A greasy leucine stood out among the arginines and lysines lining this site on the target, a bacterial SDR family oxidoreductase. All structures and binding outcomes here were predicted by a model, and none was measured.

Target sequence: MERRLEGKKALVYGGGTGIGFAIAQALAQEGASVFLSGRRKNVLDEAVAQLSNFGKAGSAPGDASRKEDVRRVTAAAYEFLGGLDTLVMSAGAAGRTSIFDTEPEEFQRIMDHTLMPAFLSVRYAASHLLAAGKASVIIISSTFGLIGRAERVAYCGAKAGVIGMVKSMALDFAPHNVRVNAMCPGYVETPLSLEVAKAEADPEAAIQAKRLMHPIPRAGKLEEMGELAVYLASDLSAFMTGQAIAIDGGYSSR

Starting minibinder, 63 residues: GLFTEEQILEVLETNLGNFISDDNKDEVLEDFIEAMDERFPELDVEASAELIRKVFVKFIASR

Here is the predicted structure of the unmutated complex.
């Protein structure tokens, strides 16, 4: 079978771990050249070593909340890839933020590490995406960008803000054959989340609790996130732009 | 230098607070790493990565 992303050139922020790595791997398995960014160099080096089995892979460390880091990473990605037609933004920050006791500095920190990277990554890649002739931007939001969650005022605000920005950027880019979409995952099982569950006093109960979160009674799988990202990066989704696409086992539909 | 378990626990206890069990653990760990760099900028997070992960996993699992 022909690989769906042969010749695609992808920059993946947050590509060293979790959902971001799963997406980068799926893109590489389908023939894309991939360039990763994240804050921790040795995590990126391990990820690149794995992805090099599928094709061209590289990385540069950087903090996506910082303008100068984003500019440097974008330039490095463009040089390494020889172009840039696919952008994935999977960086984010979490934390309990109750409206009653959250300091403005903590609110701002979550905005700086969740919302701002979505803006900066696209803003400084824009000229390259336009030059590609056709391009796809995928930003990882959350079910909690679609619906609320108690004690998550900053996270919900940031993830919903990502969705709002995706709609606006998609309209700006549409005349130029650049598509912009958000993925909104539910709870996804990762190696780290499984490690935590196994370390709990009752591991079976911990795993079962996660399965009960969704109408489809299980955690989402990393490969499911990868497959959706491959479709959104591919020319097969050429009529999809400006969308917030829930992949959450029905969680946001209740 | 390298982090000790006591230094890692100090950051966990003072900066991560009461996390809900269905939080994205990968995002929580990234927040924690940032807090460690801020609190102990002279210590090497990357060189301490395995110890940090082990202490983090035990800490979160006990909550």
């Amino acid at each position: 079978m022909e690989r769906r992303l042969e010749g695609k050139k992808a920059l993946v922020y947050g590509g060293g771990t979790g959902i971001g790595f799963a997406i980068a791997q799926a893109l590489a398995q389908e023939g894309a050249s991939v360039f990763l960014s994240g804050r921790r160099k040795n995590v990126l080096d391990e990820a690149v070593a794995q992805l090099s089995n599928f094709g061209k892979a590289g990385s540069a460390p950087g903090d996506a909340s910082r303008k100068e880091d984003v500019r440097r990473v974008t330039a490095a990605a463009y040089e390494f890839l020889g172009g840039l037609d696919t952008l994935v933004m999977s960086a984010g920050a979490a934390g309990r933020t109750s409206i009653f006791d959250t300091e403005p500095e903590e609110f701002q920190r979550i905005m700086d590490h969740t919302l701002m990277p979505a803006f900066l990554s696209v803003r400084y890649a824009a000229s390259h995406l336009l030059a590609a002739g056709k391009a796809s931007v995928i930003i990882i939001s959350s079910t909690f960008g679609l619906i609320g969650r108690a004690e998550r005022v900053a996270y919900c605000g940031a993830k919903a803000g990502v969705i709002g920005m995706v709609k606006s950027m998609a309209l700006d880019f549409a005349p130029h054959n650049v598509r912009v979409n958000a993925m909104c995952p539910g709870y996804v099982e990762t190696p780290l989340s499984l490690e935590v569950a196994k370390a709990e006093a009752d591991p079976e109960a911990a795993i079962q609790a996660k399965r009960l979160m969704h109408p489809i009674p299980r955690a989402g799988k990393l490969e499911e996130m990868g497959e959706l990202a491959v479709y959104l990066a591919s020319d097969l989704s050429a009529f999809m732009t400006g969308q917030a696409i829930a992949i959450d086992g029905g969680y946001s539909s209740r | 230098g390298l982090f000790t378990e006591e230094q890692i626990l100090e950051v966990l206890e003072t900066n991560l607070g009461n996390f809900i069990s269905d939080d994205n653990k990968d995002e929580v760990l990234e927040d924690f790493i940032e807090a460690m760099d801020e609190r102990f900028p002279e210590l090497d997070v990357e060189a301490s990565a395995e110890l940090i992960r082990k202490v983090f996993v035990k800490f979160i699992a006990s909550r």

That leucine, L192, lay against binder helices 3 and 4. Each trial modified the best design so far, called the reference, and replacements were kept only where stated.

Trial 1 combined E30R, R53L, F56S and V57A. In helix 3, E30 had formed salt bridges with target R39 and R40. In helix 4, R53 had paired with target E195, while F56 and V57 rested on target L192, E195 and V196. Predicted affinity fell sharply, and no reliable pose emerged. Placing an arginine beside arginines while shrinking hydrophobic side chains was a plausible cause.

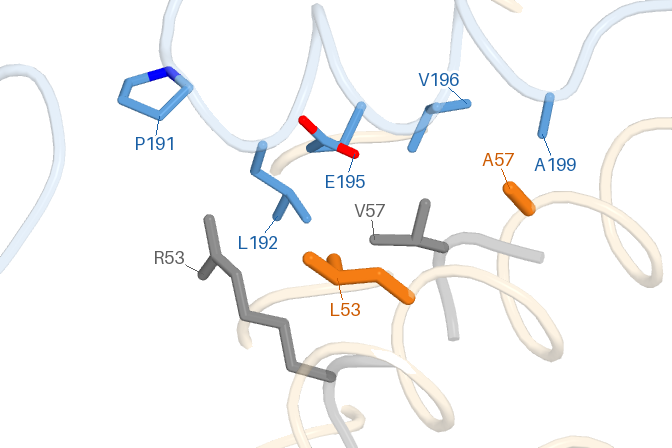
V57A and R53L, with old side chains gray and new ones orange, near target L192, E195 and V196 in blue. These views use one predicted model apiece and draw its polar contacts as dashes; the discussion ignores those that don't recur across predictions.

Trial 2 made D26G and E46I. D26, in helix 3, had hydrogen-bonded to target T190, and E46, in helix 4, to the backbone of target K41 and N42. The calculation strongly disfavored the pair and left the binder's position uncertain. Neither new residue could supply those bonds, and glycine may also have loosened the helix.

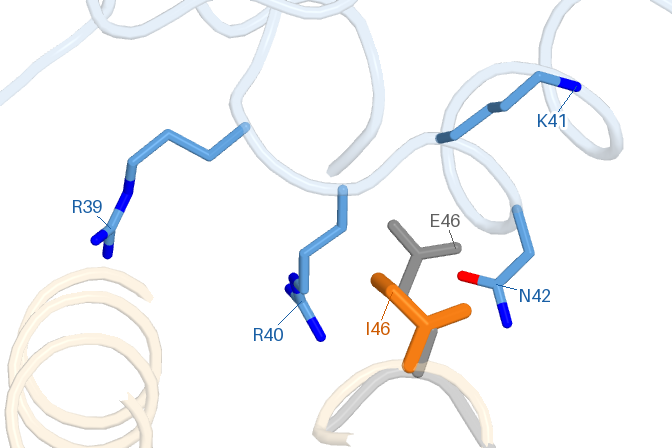
E46I, laid onto the earlier pose, near target K41 and N42.

Trial 3 brought together I20S, K25A, D31E and R53K. Loop residue I20 had touched target R149 and R152, and K25 had lain on target L192 and S193, near K210. D31 and R53 had paired with target R109 and E195, respectively. Computed binding hardly moved. Both salt bridges survived, suggesting that conserving charge sufficed there. S20 hydrogen-bonded to target R96, while binder E30 lost target R39.

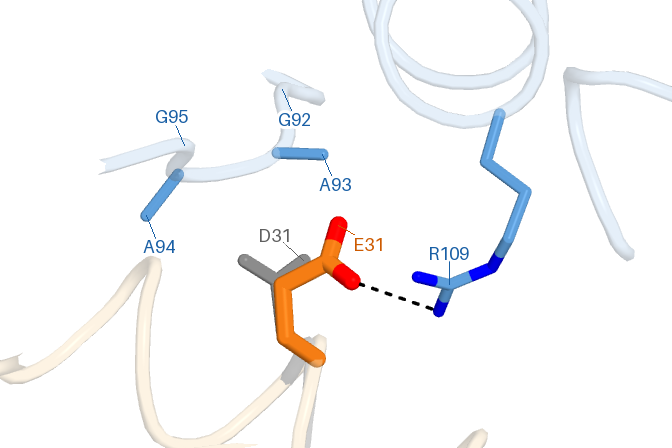
D31E beside target A93, A94 and R109.

Trial 4 tested S21D, at a loop serine that had only grazed target K210. The replacement was predicted to improve binding and entered the reference. D21 settled against target A94 and G95 and formed a salt bridge with target R152. Nearby contacts shifted, with binder F19 gaining a backbone hydrogen bond to target R96. An added carboxylate probably suited this basic patch.

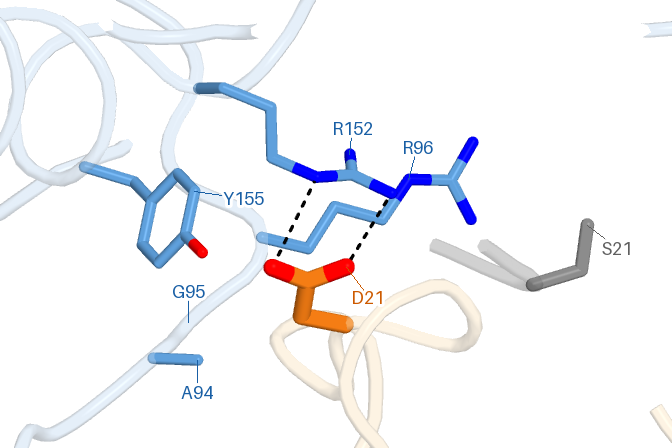
S21D, with the old binder laid onto the new pose, near target A94, G95 and R152.

Trial 5 combined F19Y, D22N, D26Y and L29I. On the target, F19 had bonded to the R96 backbone, D22 had paired with R152, D26 had bonded to T190, and L29 had touched L192. Computed binding went down steeply, with no dependable pose. A bulky ring at position 26 may have fitted poorly, though that replacement was not isolated.

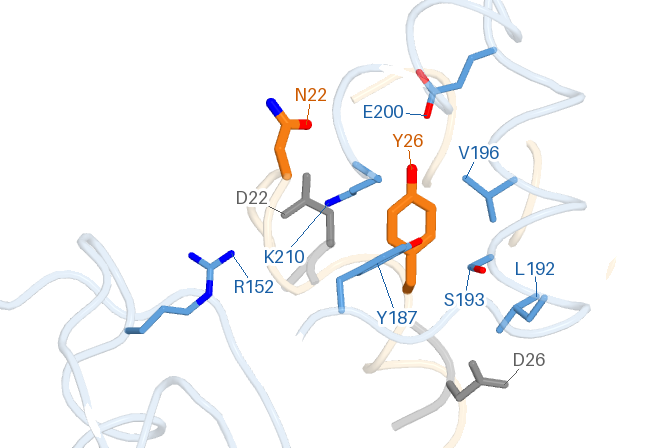
D26Y and D22N, laid onto the earlier pose, near target R152, L192 and K210.

Trial 6 paired V28Y with R53H. V28, in helix 3, had brushed target A94, and R53 had held its salt bridge to target E195. Predicted affinity fell. Y28 still made little contact, and H53 met E195 through a hydrogen bond instead. Since histidine is mostly neutral, lost charge pairing was a likely contributor.

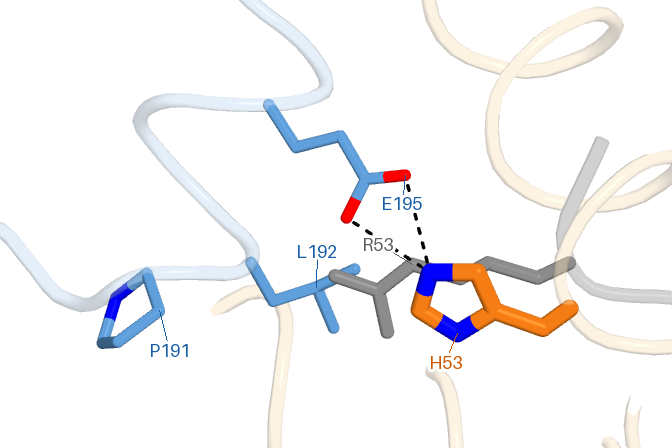
R53H beside target P191, L192 and E195.

In trial 7, E30D shortened the acid paired with target R40. The calculation showed no real preference. D30 kept the salt bridge, so either length apparently reached the flexible arginine.

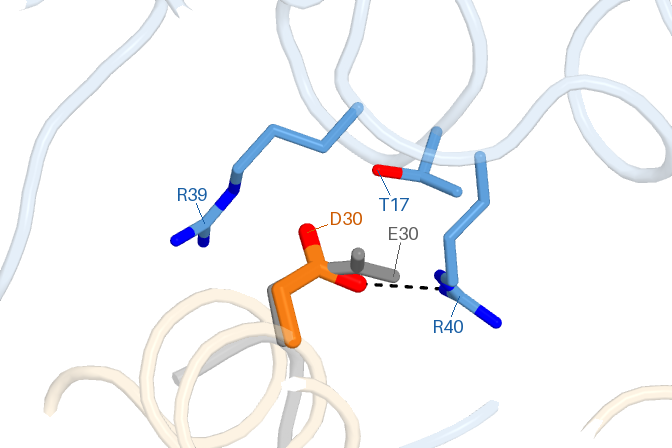
E30D near target T17, R39 and R40.

Trial 8 made F56H, where the phenylalanine now only skimmed target L192. This was predicted to impair binding. H56 had no stable target contact, and backbone bonding to target R96 moved from binder F19 to G17 and I20. So small a direct contact hardly explained the result; the phenylalanine may have supported the binder's own fold.

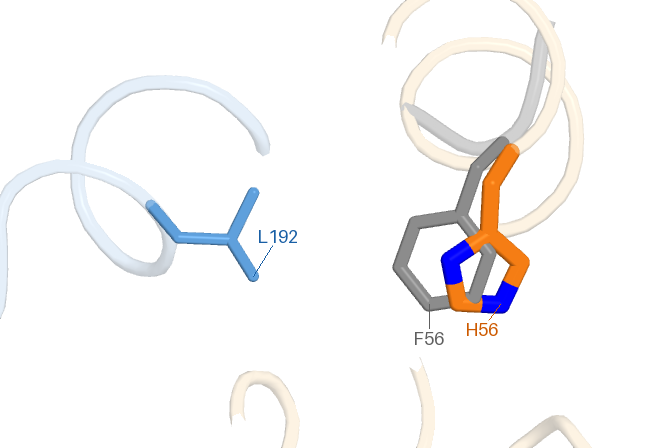
F56H with target L192.

Trial 9 combined D23Y, E34D, E46L and A61Y. Loop residue D23 had formed salt bridges with target R149, R152 and K210, and E34 with target R39. E46 had touched target N42, and A61 target A199 and E200. Predicted affinity dropped greatly, and the binder could not be placed with confidence. Taking the acid out of that basic cluster was one likely cause.

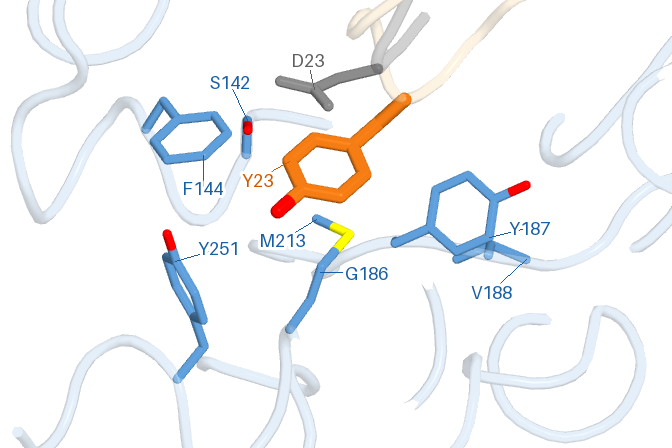
D23Y with target F144, Y187 and M213.

Trial 10 made F19N and K25V. F19, in helix 2, had touched target D101 and bonded to the target's R96 backbone. K25, in helix 3, had lain on target L192 and V196, close to the like charge of target K210. The calculation favored the pair, and both were carried forward. V25 sat against target L192 and S193, while N19 scarcely reached R96. Relief of repulsion may have helped, although trial 3 had also removed this lysine without net gain.

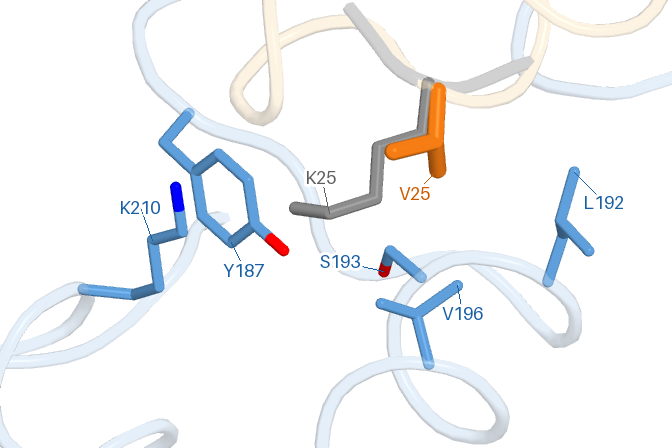
K25V near target L192, S193 and K210.

Trial 11 enlarged two helix 3 residues with V25Y and I33W. V25 had contacted target L192 and S193, and I33 target R40. Computed binding went down. Both rings kept those partners, and Y25 added target V196, so the contacts gave no clear explanation. Crowding was a possibility.

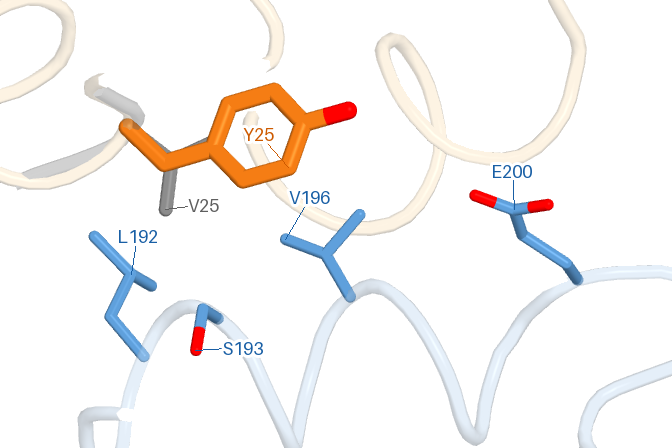
V25Y beside target L192, S193 and V196.

Trial 12 tried D23E and R53K, at the acid facing target R149, R152 and K210 and the base facing target E195. Predicted affinity held about level. E23 kept both arginines but traded K210 for contact with target M213, and K53 still paired with E195. Charge seemed to matter more than exact shape.

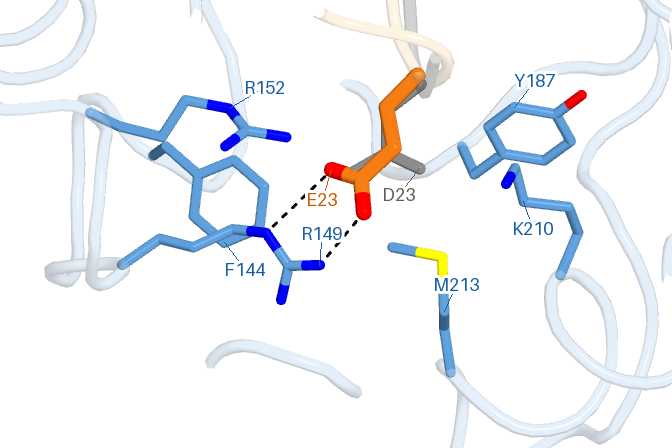
D23E among target R149, R152, K210 and M213.

Trial 13 combined R53N and F56V, replacing the partner of target E195 and the ring at the edge of target L192. The pair was predicted to impair binding severely. N53 kept only a hydrogen bond to E195, and V56 made no lasting target contact. The costs suspected in trials 6 and 8 may have added together.

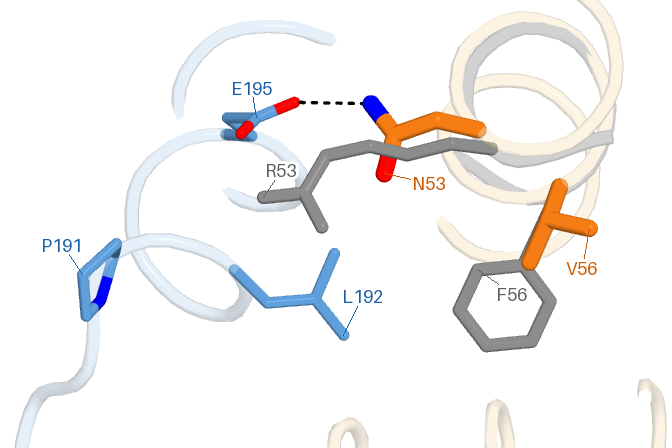
R53N and F56V near target L192 and E195.

In trial 14, E27N replaced a helix 3 glutamate that had rested on target G92. Computed binding was essentially unchanged. N27 made only glancing contact with target G92 and A94, suggesting that the glutamate had contributed little.

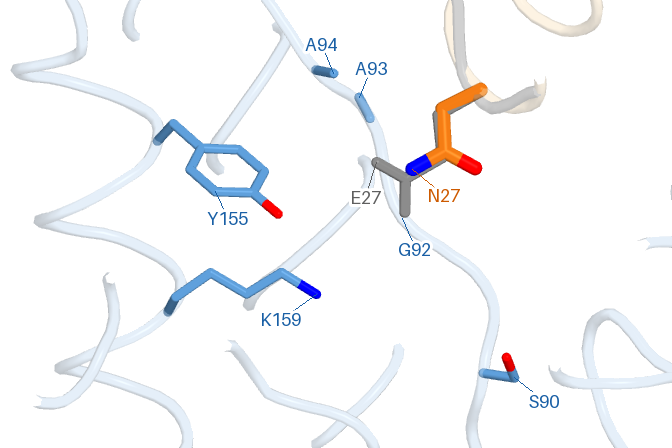
E27N near target G92, A94 and K159.

Trial 15 tested D22P, at a loop residue that had met target K210 through a salt bridge and a backbone hydrogen bond. It was neither favored nor disfavored. P22 lost both, but binder N19 gained a backbone bond to target R96, perhaps in compensation.

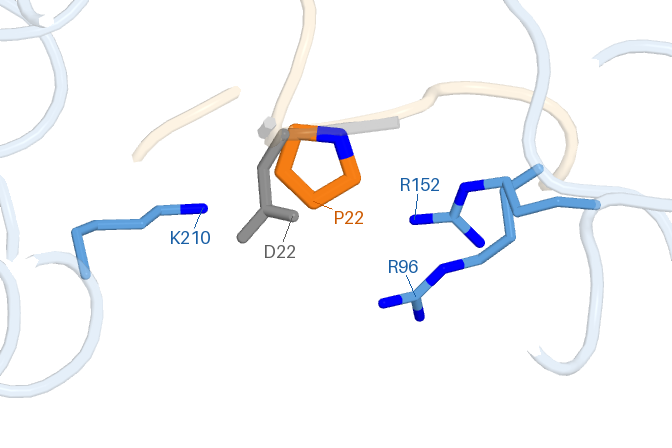
D22P with target R96, R152 and K210.

Trial 16 made E30D and E34N in helix 3. Both glutamates had paired with target R39, E30 also with target R40, and E34 had sat near the like charge of target D63. Predicted affinity stayed much the same. D30 kept its salt bridges, while N34 simply leaned on R39. Lost attraction and relieved repulsion may have cancelled.

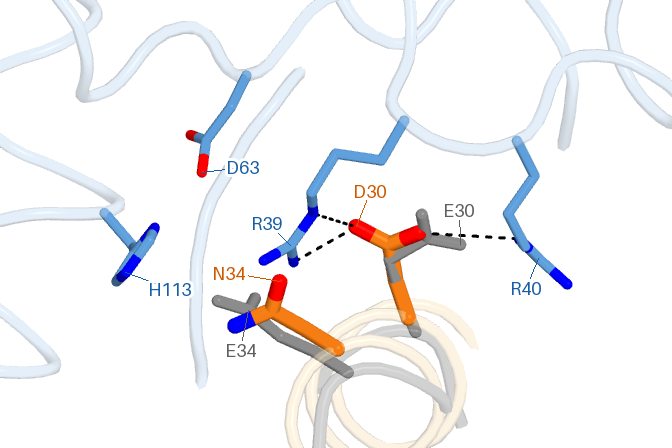
E30D and E34N near target R39, R40 and D63.

Trial 17 combined D22P, V28S, L29F and I60V. D22 had paired with target K210, V28 had brushed target A94, and L29 and I60 had covered target L192 and V196, respectively. Computed binding went up, and all four were kept. P22 lay against target R96 with a backbone bond to K210, and binder N19 bonded to the R96 backbone. S28, F29 and V60 kept their predecessors' partners. Proline alone had been neutral, so the gain probably needed another replacement, perhaps the broader F29 face on L192.

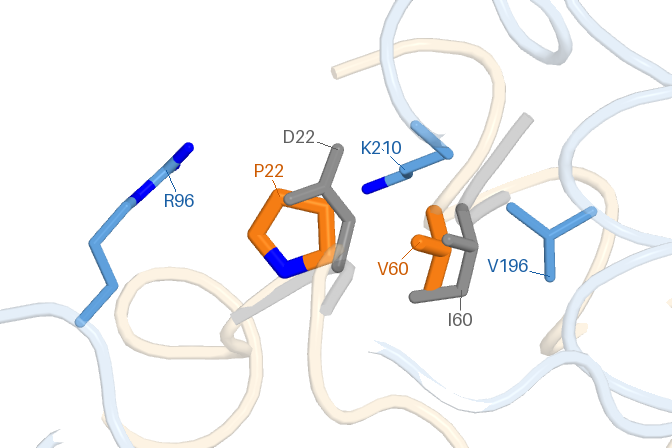
D22P and I60V with target R96, V196 and K210.

That design was the best overall, with predicted binding far above the start. It carried F19N, S21D, D22P, K25V, V28S, L29F and I60V.

Final sequence: GLFTEEQILEVLETNLGNNIDPDNVDESFEDFIEAMDERFPELDVEASAELIRKVFVKFVASR

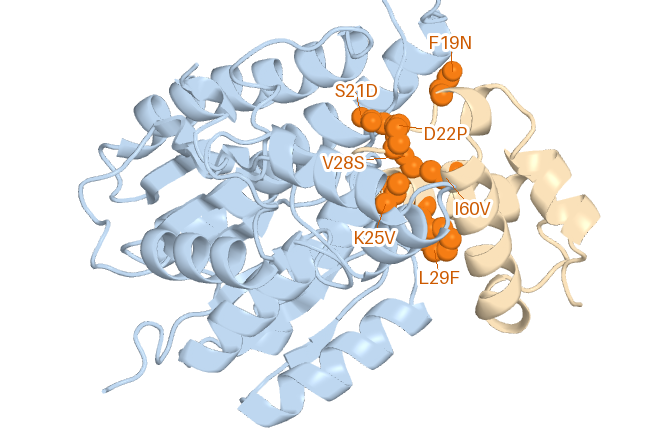
The final complex, with the target pale blue, the binder pale orange and side chains that differ from the start as orange spheres.

The predictions favored an acidic binder loop facing target R149, R152 and K210, with aspartate at 21, the only gain isolated to one replacement, and either acid at 23. Over target L192 and V196, they favored designs with valine at binder positions 25 and 60 and phenylalanine at 29. Arginine or lysine at 53 served target E195, and either acid at 30 and 31 served target R40 and R109. Binder positions 27 and 34 tolerated asparagine, whereas F56 was best retained despite its slight contact. The calculation disfavored designs that lost the charge at 23 or 53, replaced D26 opposite target T190, or put large rings at 25 and 33, although each of those warnings came from combined replacements.